A methionine, lying on a strand among other hydrophobic residues, marks this site on the Tat pathway signal sequence domain protein from Cohaesibacter. The binder is a 116-residue nanobody, numbered sequentially along its chain. All structures and outcomes here are model predictions, plausible but untested by experiment.

Target sequence: MRTLIFSTVVSCLTLIQPALAQQGGSLDLELNNSVQHDGVCRLSFMVRNGLTVPVKDVGLEVVLLNKDGLAQDFMMLRTGELIKGKRRVRQFDLPDVSCGDIGEILINDVADCQGEGLSPANCLAVLSASSRTSIKLGL

Starting nanobody: QVQLVESGGGLVQPRGSLRLSCAASGFNIRFYPTSWYRQAPGKEREMVSTIIPSRNSTNYSDSVKGRFTISRDNAKNTVYLHMNSLKPEDTAVYYCNAWDNLKNPWGQGTQVTVSS

Computed backbone of the complex, before any changes:
């Protein structure tokens, strides 16, 4: 006969907070179509604001790589205004460019990202890129 | 915000020369192909010349090849059209516009008049 109290293990339950990536969505950029019009290559981009705040504009420095992977043109692609959850098609006309000569469009940098709490750095961190065309869209 | 302002137009004699300026503000011209256009009375606006900064590549309409030269100065954020051997048919309002995937409004342009 001996009663001994076994210690209740007070488990300090640390609340596992979601990673910071779980609070944001993504900024989604899809190269949706390409069409040749004489000397102009028209690219259509589907852009989506998967973030929790409105986007006033995202300015993307893009570089056109030819089929051999060589850098040709550095240009600015801008999303314009995107309210939360909005998808939008933006056309990007490339003068004096053949669509058939483009192997890849590389997003070289986020030059500007306008909106509440947005910066080039945090917009780059949540940027997603894809292509439905034979032209690659890379990060 | 984003603005292009044309200047340098005027009255000039045939075979004369003129330099037009396209001053940009709110963006950096080194990332934007820029074109000069012109519109004569009663005619549609037509492209005259285009410069693609990263390739330093230029293009000209057949009507101006060999007479006009497009150039840029990144430090001044300005694109130029150097017009030589001017003809009466070059009389028009000249406009510049950047190849931006968001719409840019047209400016007022600059009038070039070639007469005797």
């Amino acid at each position: 006969m001996r009663t001994l109290i076994f210690s209740t293990v007070v488990s300090c339950l640390t609340l596992i907070q979601p990673a910071l990536a779980q609070q944001g969505g993504s900024l989604d950029l899809e190269l949706n179509n390409s069409v040749q019009h004489d000397g102009v290559c028209r690219l259509s981009f589907m852009v989506r604001n998967g973030l929790t705040v409105p986007v006033k504009d995202v300015g993307l420095e893009v570089v056109l790589l030819n089929k051999d992977g060589l850098a040709q043109d550095f240009m600015m692609l801008r999303t314009g205004e995107l309210i939360k959850g909005k998808r939008r098609v933006r056309q990007f006309d490339l003068p004096d460019v053949s669509c058939g000569d483009i192997g890849e469009i590389l997003i070289n940098d986020v030059a500007d990202c306008q909106g509440e709490g947005l910066s080039p750095a945090n917009c780059l961190a949540v940027l997603s890129a894809s292509s439905r065309t034979s032209i690659k869209l890379g990060l | 915000q984003v603005q292009l302002v044309e200047s340098g137009g005027g009255l000039v004699q045939p075979r004369g020369s003129l330099r037009l300026s396209c001053a940009a503000s709110g963006f950096n011209i080194r990332f934007y192909p820029t074109s000069w256009y012109r519109q004569a009375p009663g005619k549609e606006r037509e492209m005259v010349s285009t410069i693609i900064p990263s390739r330093n590549s230029t293009n000209y309409s057949d009507s101006v090849k060999g007479r006009f030269t497009i150039s840029r100065d990144n430090a001044k954020n300005t694109v130029y059209l150097h017009m030589n051997s001017l003809k009466p048919e070059d009389t028009a309002v000249y406009y510049c516009n950047a190849w931006d995937n968001l719409k840019n409004p047209w400016g007022q342009g600059t009038q070039v008049t070639v007469s005797s």

The starting nanobody is the first working design. Its F31, in CDR1, makes a backbone-to-backbone hydrogen bond with that methionine, target M76. CDR2 faces target D73 and D96, while CDR3 extends from target P95 to R78.

P33G in CDR1, with S54G and R55H in CDR2, is evaluated for its effect on binding, and the prediction is unfavorable. G33 leaves target M75 and P95, G54 loses the hydrogen bonds to target D73 and F74, and H55 trades a salt bridge with D73 for hydrogen bonds. Binder W99 also comes away from the target. Lost packing probably contributes.

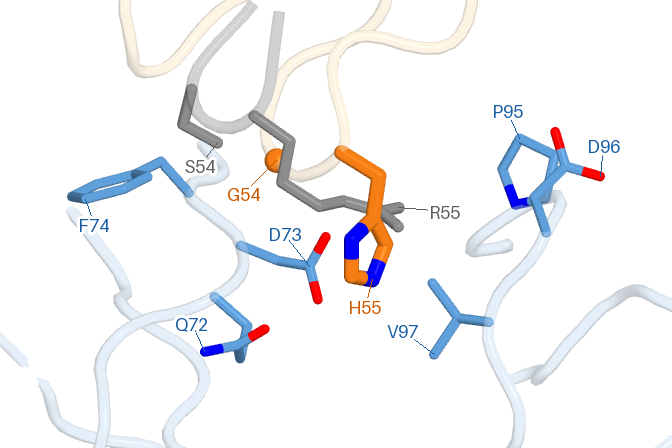
R55H and S54G near target D73, F74 and D96, with old side chains gray, new ones orange and target residues blue. Each close-up shows one of several predicted models, with close polar atoms joined by dashes; the text goes by what most predictions agree on, which may be fewer bonds.

The predicted interaction between the target and the N101G, L102I mutant suffers badly. In the working design, these CDR3 residues cover target L77, R78, G80, R90 and F92, and N101 hydrogen-bonds to the R78 backbone. The mutant cannot be placed reliably. Losing the asparagine's amide may unmoor the loop, though the replacements are not separated.

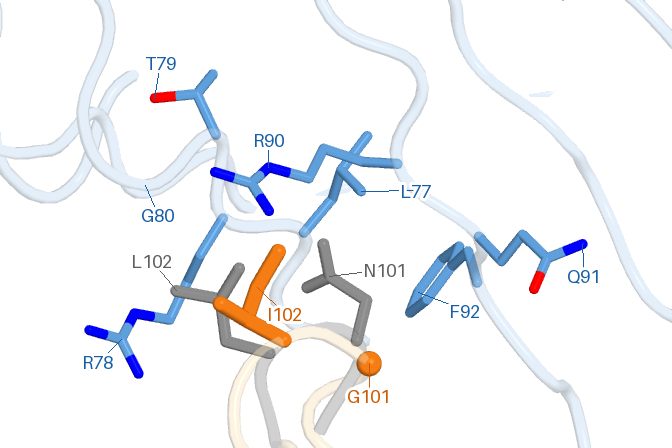
N101G and L102I overlaid on the earlier pose, beside target R78, R90 and F92.

F31Y with I52R is a predicted gain for binding, and this mutant becomes the working design. Y31 keeps the ring's packing and adds a hydrogen bond to target E61. In CDR2, I52 only rested against target D96, whereas R52 forms salt bridges with target D73 and D96, bonds to the D96 backbone and reaches V97. Binder R55 gives up D73 in turn. Both replacements offer polar partners to acidic groups, so either could contribute.

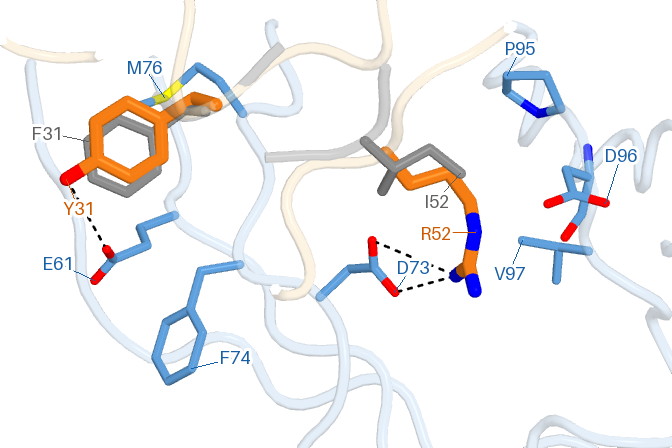
F31Y and I52R with target E61, D73, M76 and D96.

With Y31G and P33V in place, the binder is predicted to fall far short of the working design. Glycine removes the ring that lay across target E61 and F74 through M76, and valine replaces the proline against target M75 and P95. No dependable pose emerges, perhaps because CDR1 loses both surface and stiffness.

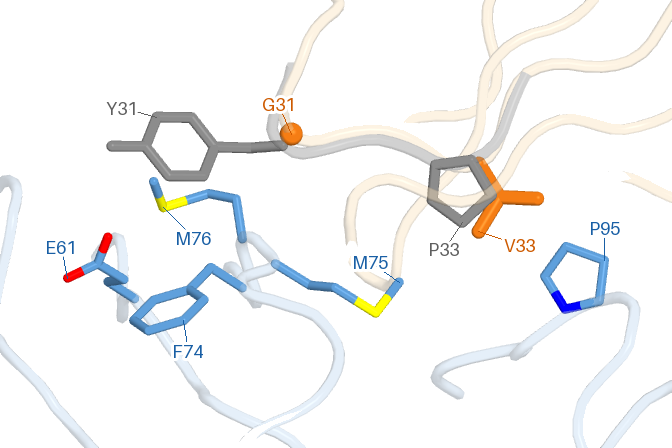
Y31G and P33V overlaid on the earlier pose, near target E61, M75, M76 and P95.

If Y31F and R52G are introduced, binding is expected to weaken sharply. The hydroxyl facing target E61 and the charge between target D73 and D96 both go, and the model finds no convincing arrangement. The starting design docks with F31, so suspicion falls mainly on the glycine.

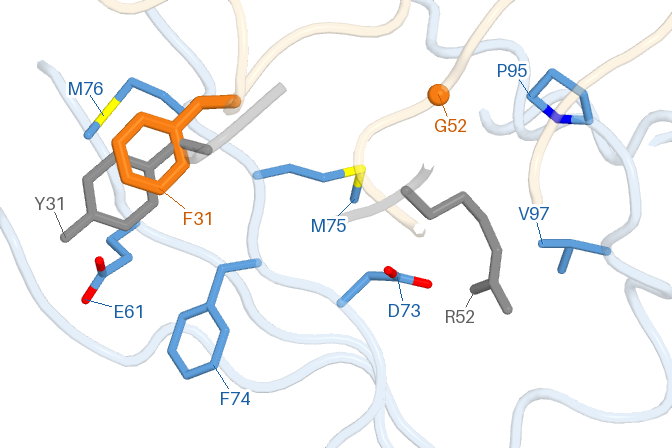
Y31F and R52G with target E61, D73, M76 and V97.

Y31F paired with R52S gets a strongly unfavorable prediction, again without a trustworthy pose. Serine can hydrogen-bond, but it is uncharged and probably too short to fill arginine's place against target D73, D96 and V97.

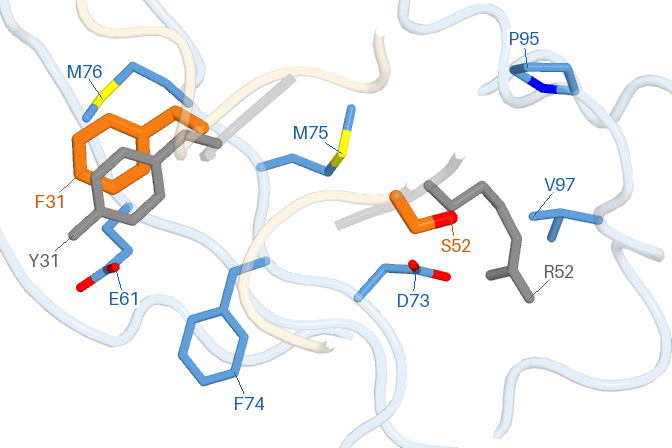
Y31F and R52S beside target E61, D73, F74 and V97.

The modelled interaction of the CDR2 mutant T50I, P53V with the target suffers greatly. I50 sits on target P95 as threonine did, while position 53 moves from target D73 to F74 and M75. Binder D100 gains a salt bridge with target R78, but Y31 loses packing on target E61 and M75, and R52 on target V97. The new hydrophobic side chains may be displacing their neighbours.

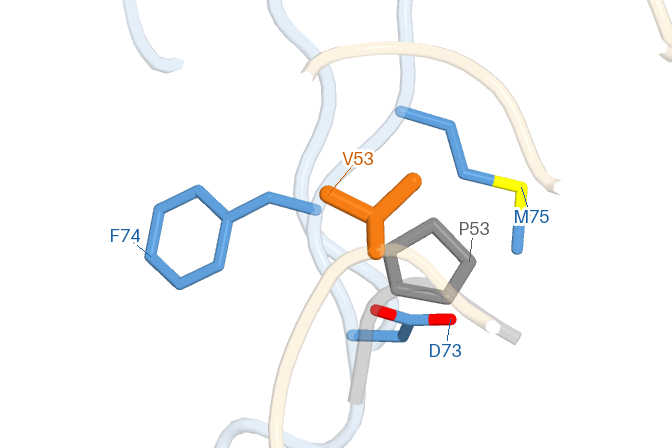
P53V with target D73, F74 and M75.

The combination of Y31Q, P33E and N101Y is a large predicted loss for binding. It removes the ring on the target's hydrophobic strand, puts a charge where proline met target M75 and P95, and swaps a bulky ring for the amide at the target R78 backbone. With the pose uncertain, any of these could be responsible.

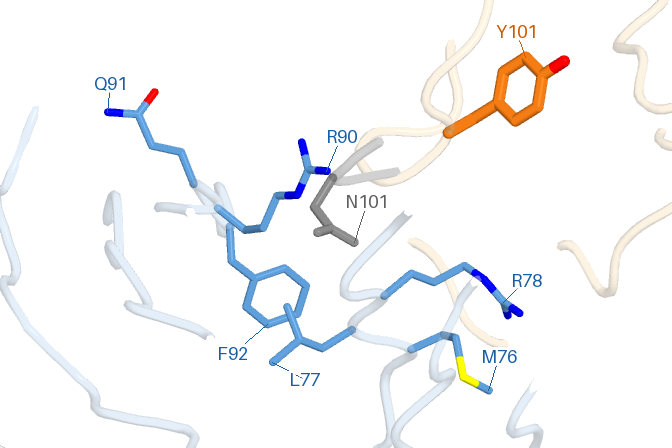
N101Y overlaid on the earlier pose, among target L77, R78, Q91 and F92.

With R30K, P53M and N101L in place, the binder underperforms the working design in the model. Position 30 in CDR1 still only grazes target F74, and M53 extends its packing from target D73 to F74 and M75. However, L101 holds neither the target R78 backbone nor F92, and binder Y31 loses its backbone bond to target M76. The added packing apparently fails to compensate.

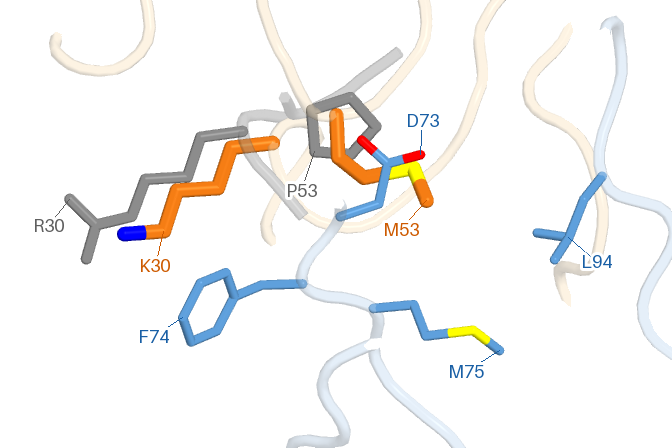
P53M and R30K near target D73, F74 and M75.

If Y31F and L102E are introduced, predicted binding drops steeply. F31 retains only packing on target M76. Where leucine lay along target R78 through G80 and R90, E102 merely brushes R90, and binder N101 loses its bond to the R78 backbone. Despite its arginines, this patch seems to prefer a hydrophobic residue at binder position 102.

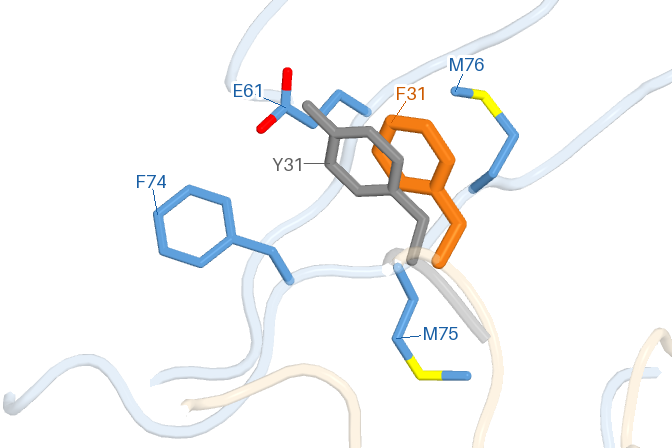
Y31F with target E61, F74, M75 and M76.

R30M, Y31I and R52P are evaluated together, and the computed call is strongly unfavorable. The binder has no clear placement. R30 had little contact to lose, so likelier causes are the missing ring over target F74 through M76 and the missing salt bridges to target D73 and D96. Proline may also distort CDR2.

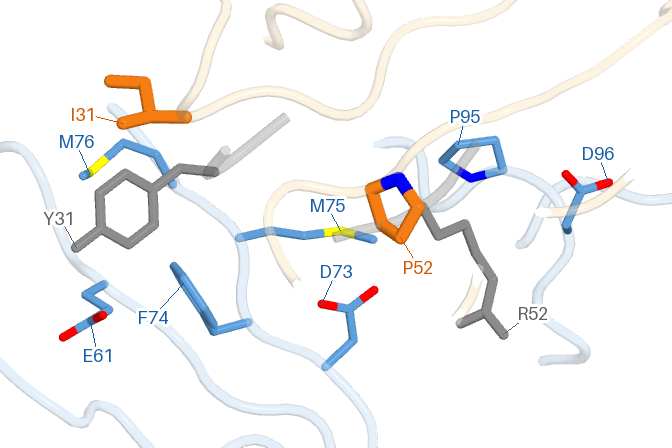
R52P and Y31I with target E61, D73, M76 and D96.

The predicted interaction between the target and the R55G, L102I, K103R mutant benefits, and it becomes the working design. Position 55 has no stable contact before or after, and I102 covers the same residues as leucine. In CDR3, R103 newly packs on target R78 despite their like charges, as flat guanidinium groups can. Hydrogen bonds appear from binder Y32 to target R78, S54 to target D73, and N101 to the target Q91 backbone, while R52 loses its salt bridge and backbone bond to target D96. No single replacement can take the credit, but tolerance of I102 points to N101G in the earlier pairing.

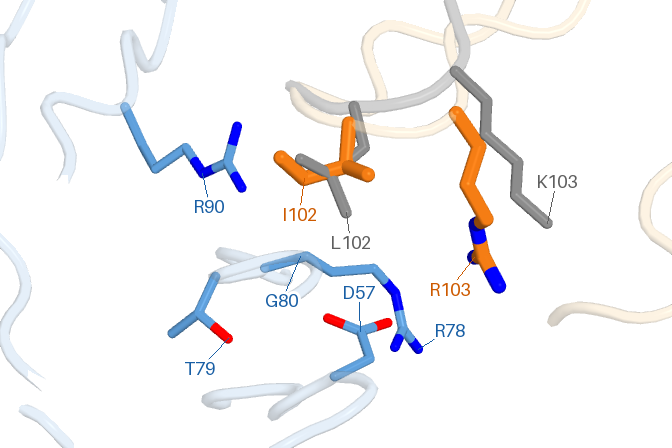
L102I and K103R beside target R78, T79, G80 and R90.

With Y32D and N59H in place, the binder is predicted to underperform the working design. H59 in CDR2 keeps asparagine's contact with target D96. D32 in CDR1 scarcely reaches target M76 and loses tyrosine's hydrogen bond to target R78, and binder N101 releases target Q91. Aspartate seems too short to stand in for the ring.

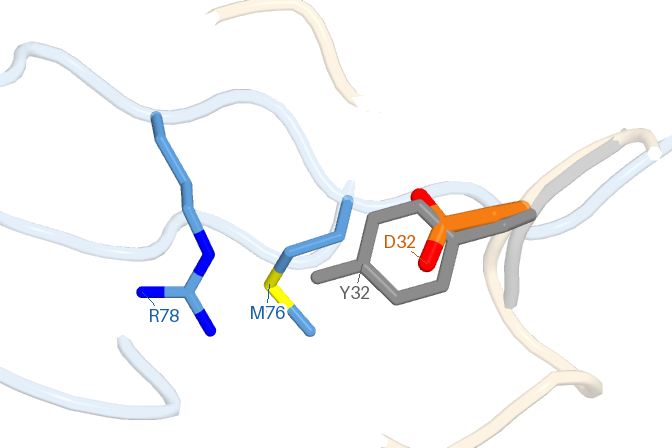
Y32D with target M76 and R78.

If R52H, T58A and N101W are introduced, binding is expected to weaken greatly, and the model settles on no reliable pose. T58 in CDR2 hardly met target D96. More plausibly, histidine lacks the reach and steady charge for target D73, or tryptophan cannot fit where N101 bonded to the backbones of target R78 and Q91.

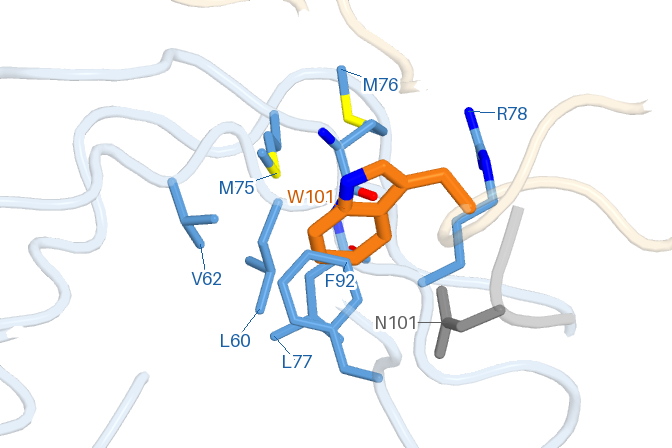
N101W overlaid on the earlier pose, near target M75, L77, R78 and F92.

Y31F with T34V and N56S is predicted to be binding-neutral, and the working design stands. Positions 34 and 56 make no lasting contact in either form. F31 reproduces the packing and backbone bond of Y31, which in this working design already lacks the hydrogen bond to target E61. Here the ring appears to matter more than its hydroxyl.

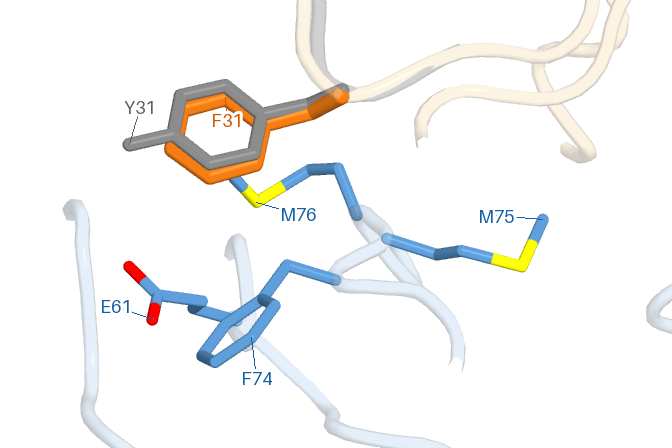
Y31F against target E61 and F74 through M76.

With T58V and D100V in place, the modelled binder falls far behind the working design. Position 58 loses its faint contact with target D96, and position 100 in CDR3 goes from skimming target R78 to packing on target M76. The pose shifts, and binder Y31 loses target E61, F74 and the backbone bond to M76. V100 may draw the binder into a poorer alignment.

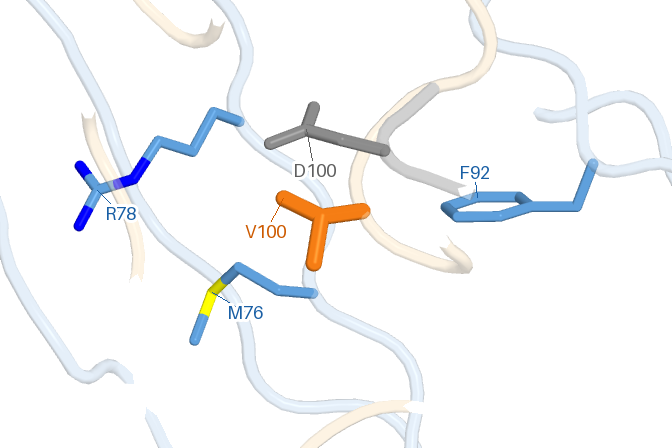
D100V with target M76, R78 and F92.

The best design overall carries F31Y, I52R, R55G, L102I and K103R. It is predicted to bind far better than the start, with a confidently modelled interface.

Final nanobody: QVQLVESGGGLVQPRGSLRLSCAASGFNIRYYPTSWYRQAPGKEREMVSTIRPSGNSTNYSDSVKGRFTISRDNAKNTVYLHMNSLKPEDTAVYYCNAWDNIRNPWGQGTQVTVSS

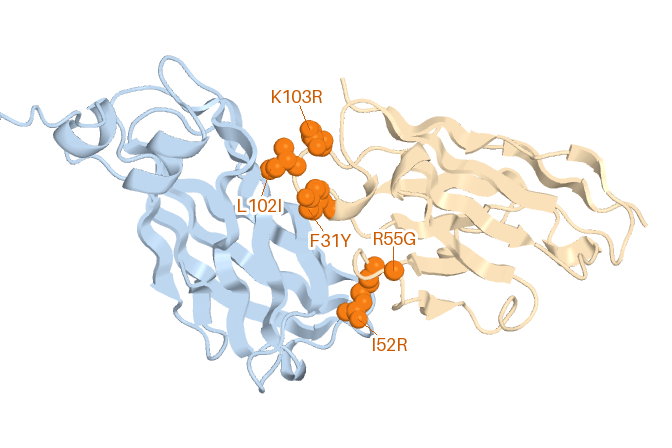
The final complex, with the target pale blue, the binder pale orange and side chains that differ from the start as orange spheres.

The predictions favor a binder that covers the target's hydrophobic strand and meets the polar groups on either side. In CDR1, that means tyrosine or phenylalanine at 31 with its backbone bonded to target M76, tyrosine at 32 reaching target R78, and proline at 33 against target M75 and P95. In CDR2, they favor arginine at 52 between target D73 and D96, supported by T50, P53 and S54. In CDR3, they favor asparagine at 101 for hydrogen bonds to the target backbone and leucine or isoleucine at 102, with arginine accepted at 103. W99 covers target V40, D93 and P95, though no mutant tests it.

The predictions disfavor mutants that remove the rings at 31 or 32, shorten R52, replace P33 or N101, put an acid at 102, or add hydrophobic side chains at 53 or 100 that appear to unsettle Y31. Each of these was tried alongside other replacements, so the preferences at individual positions remain inferences.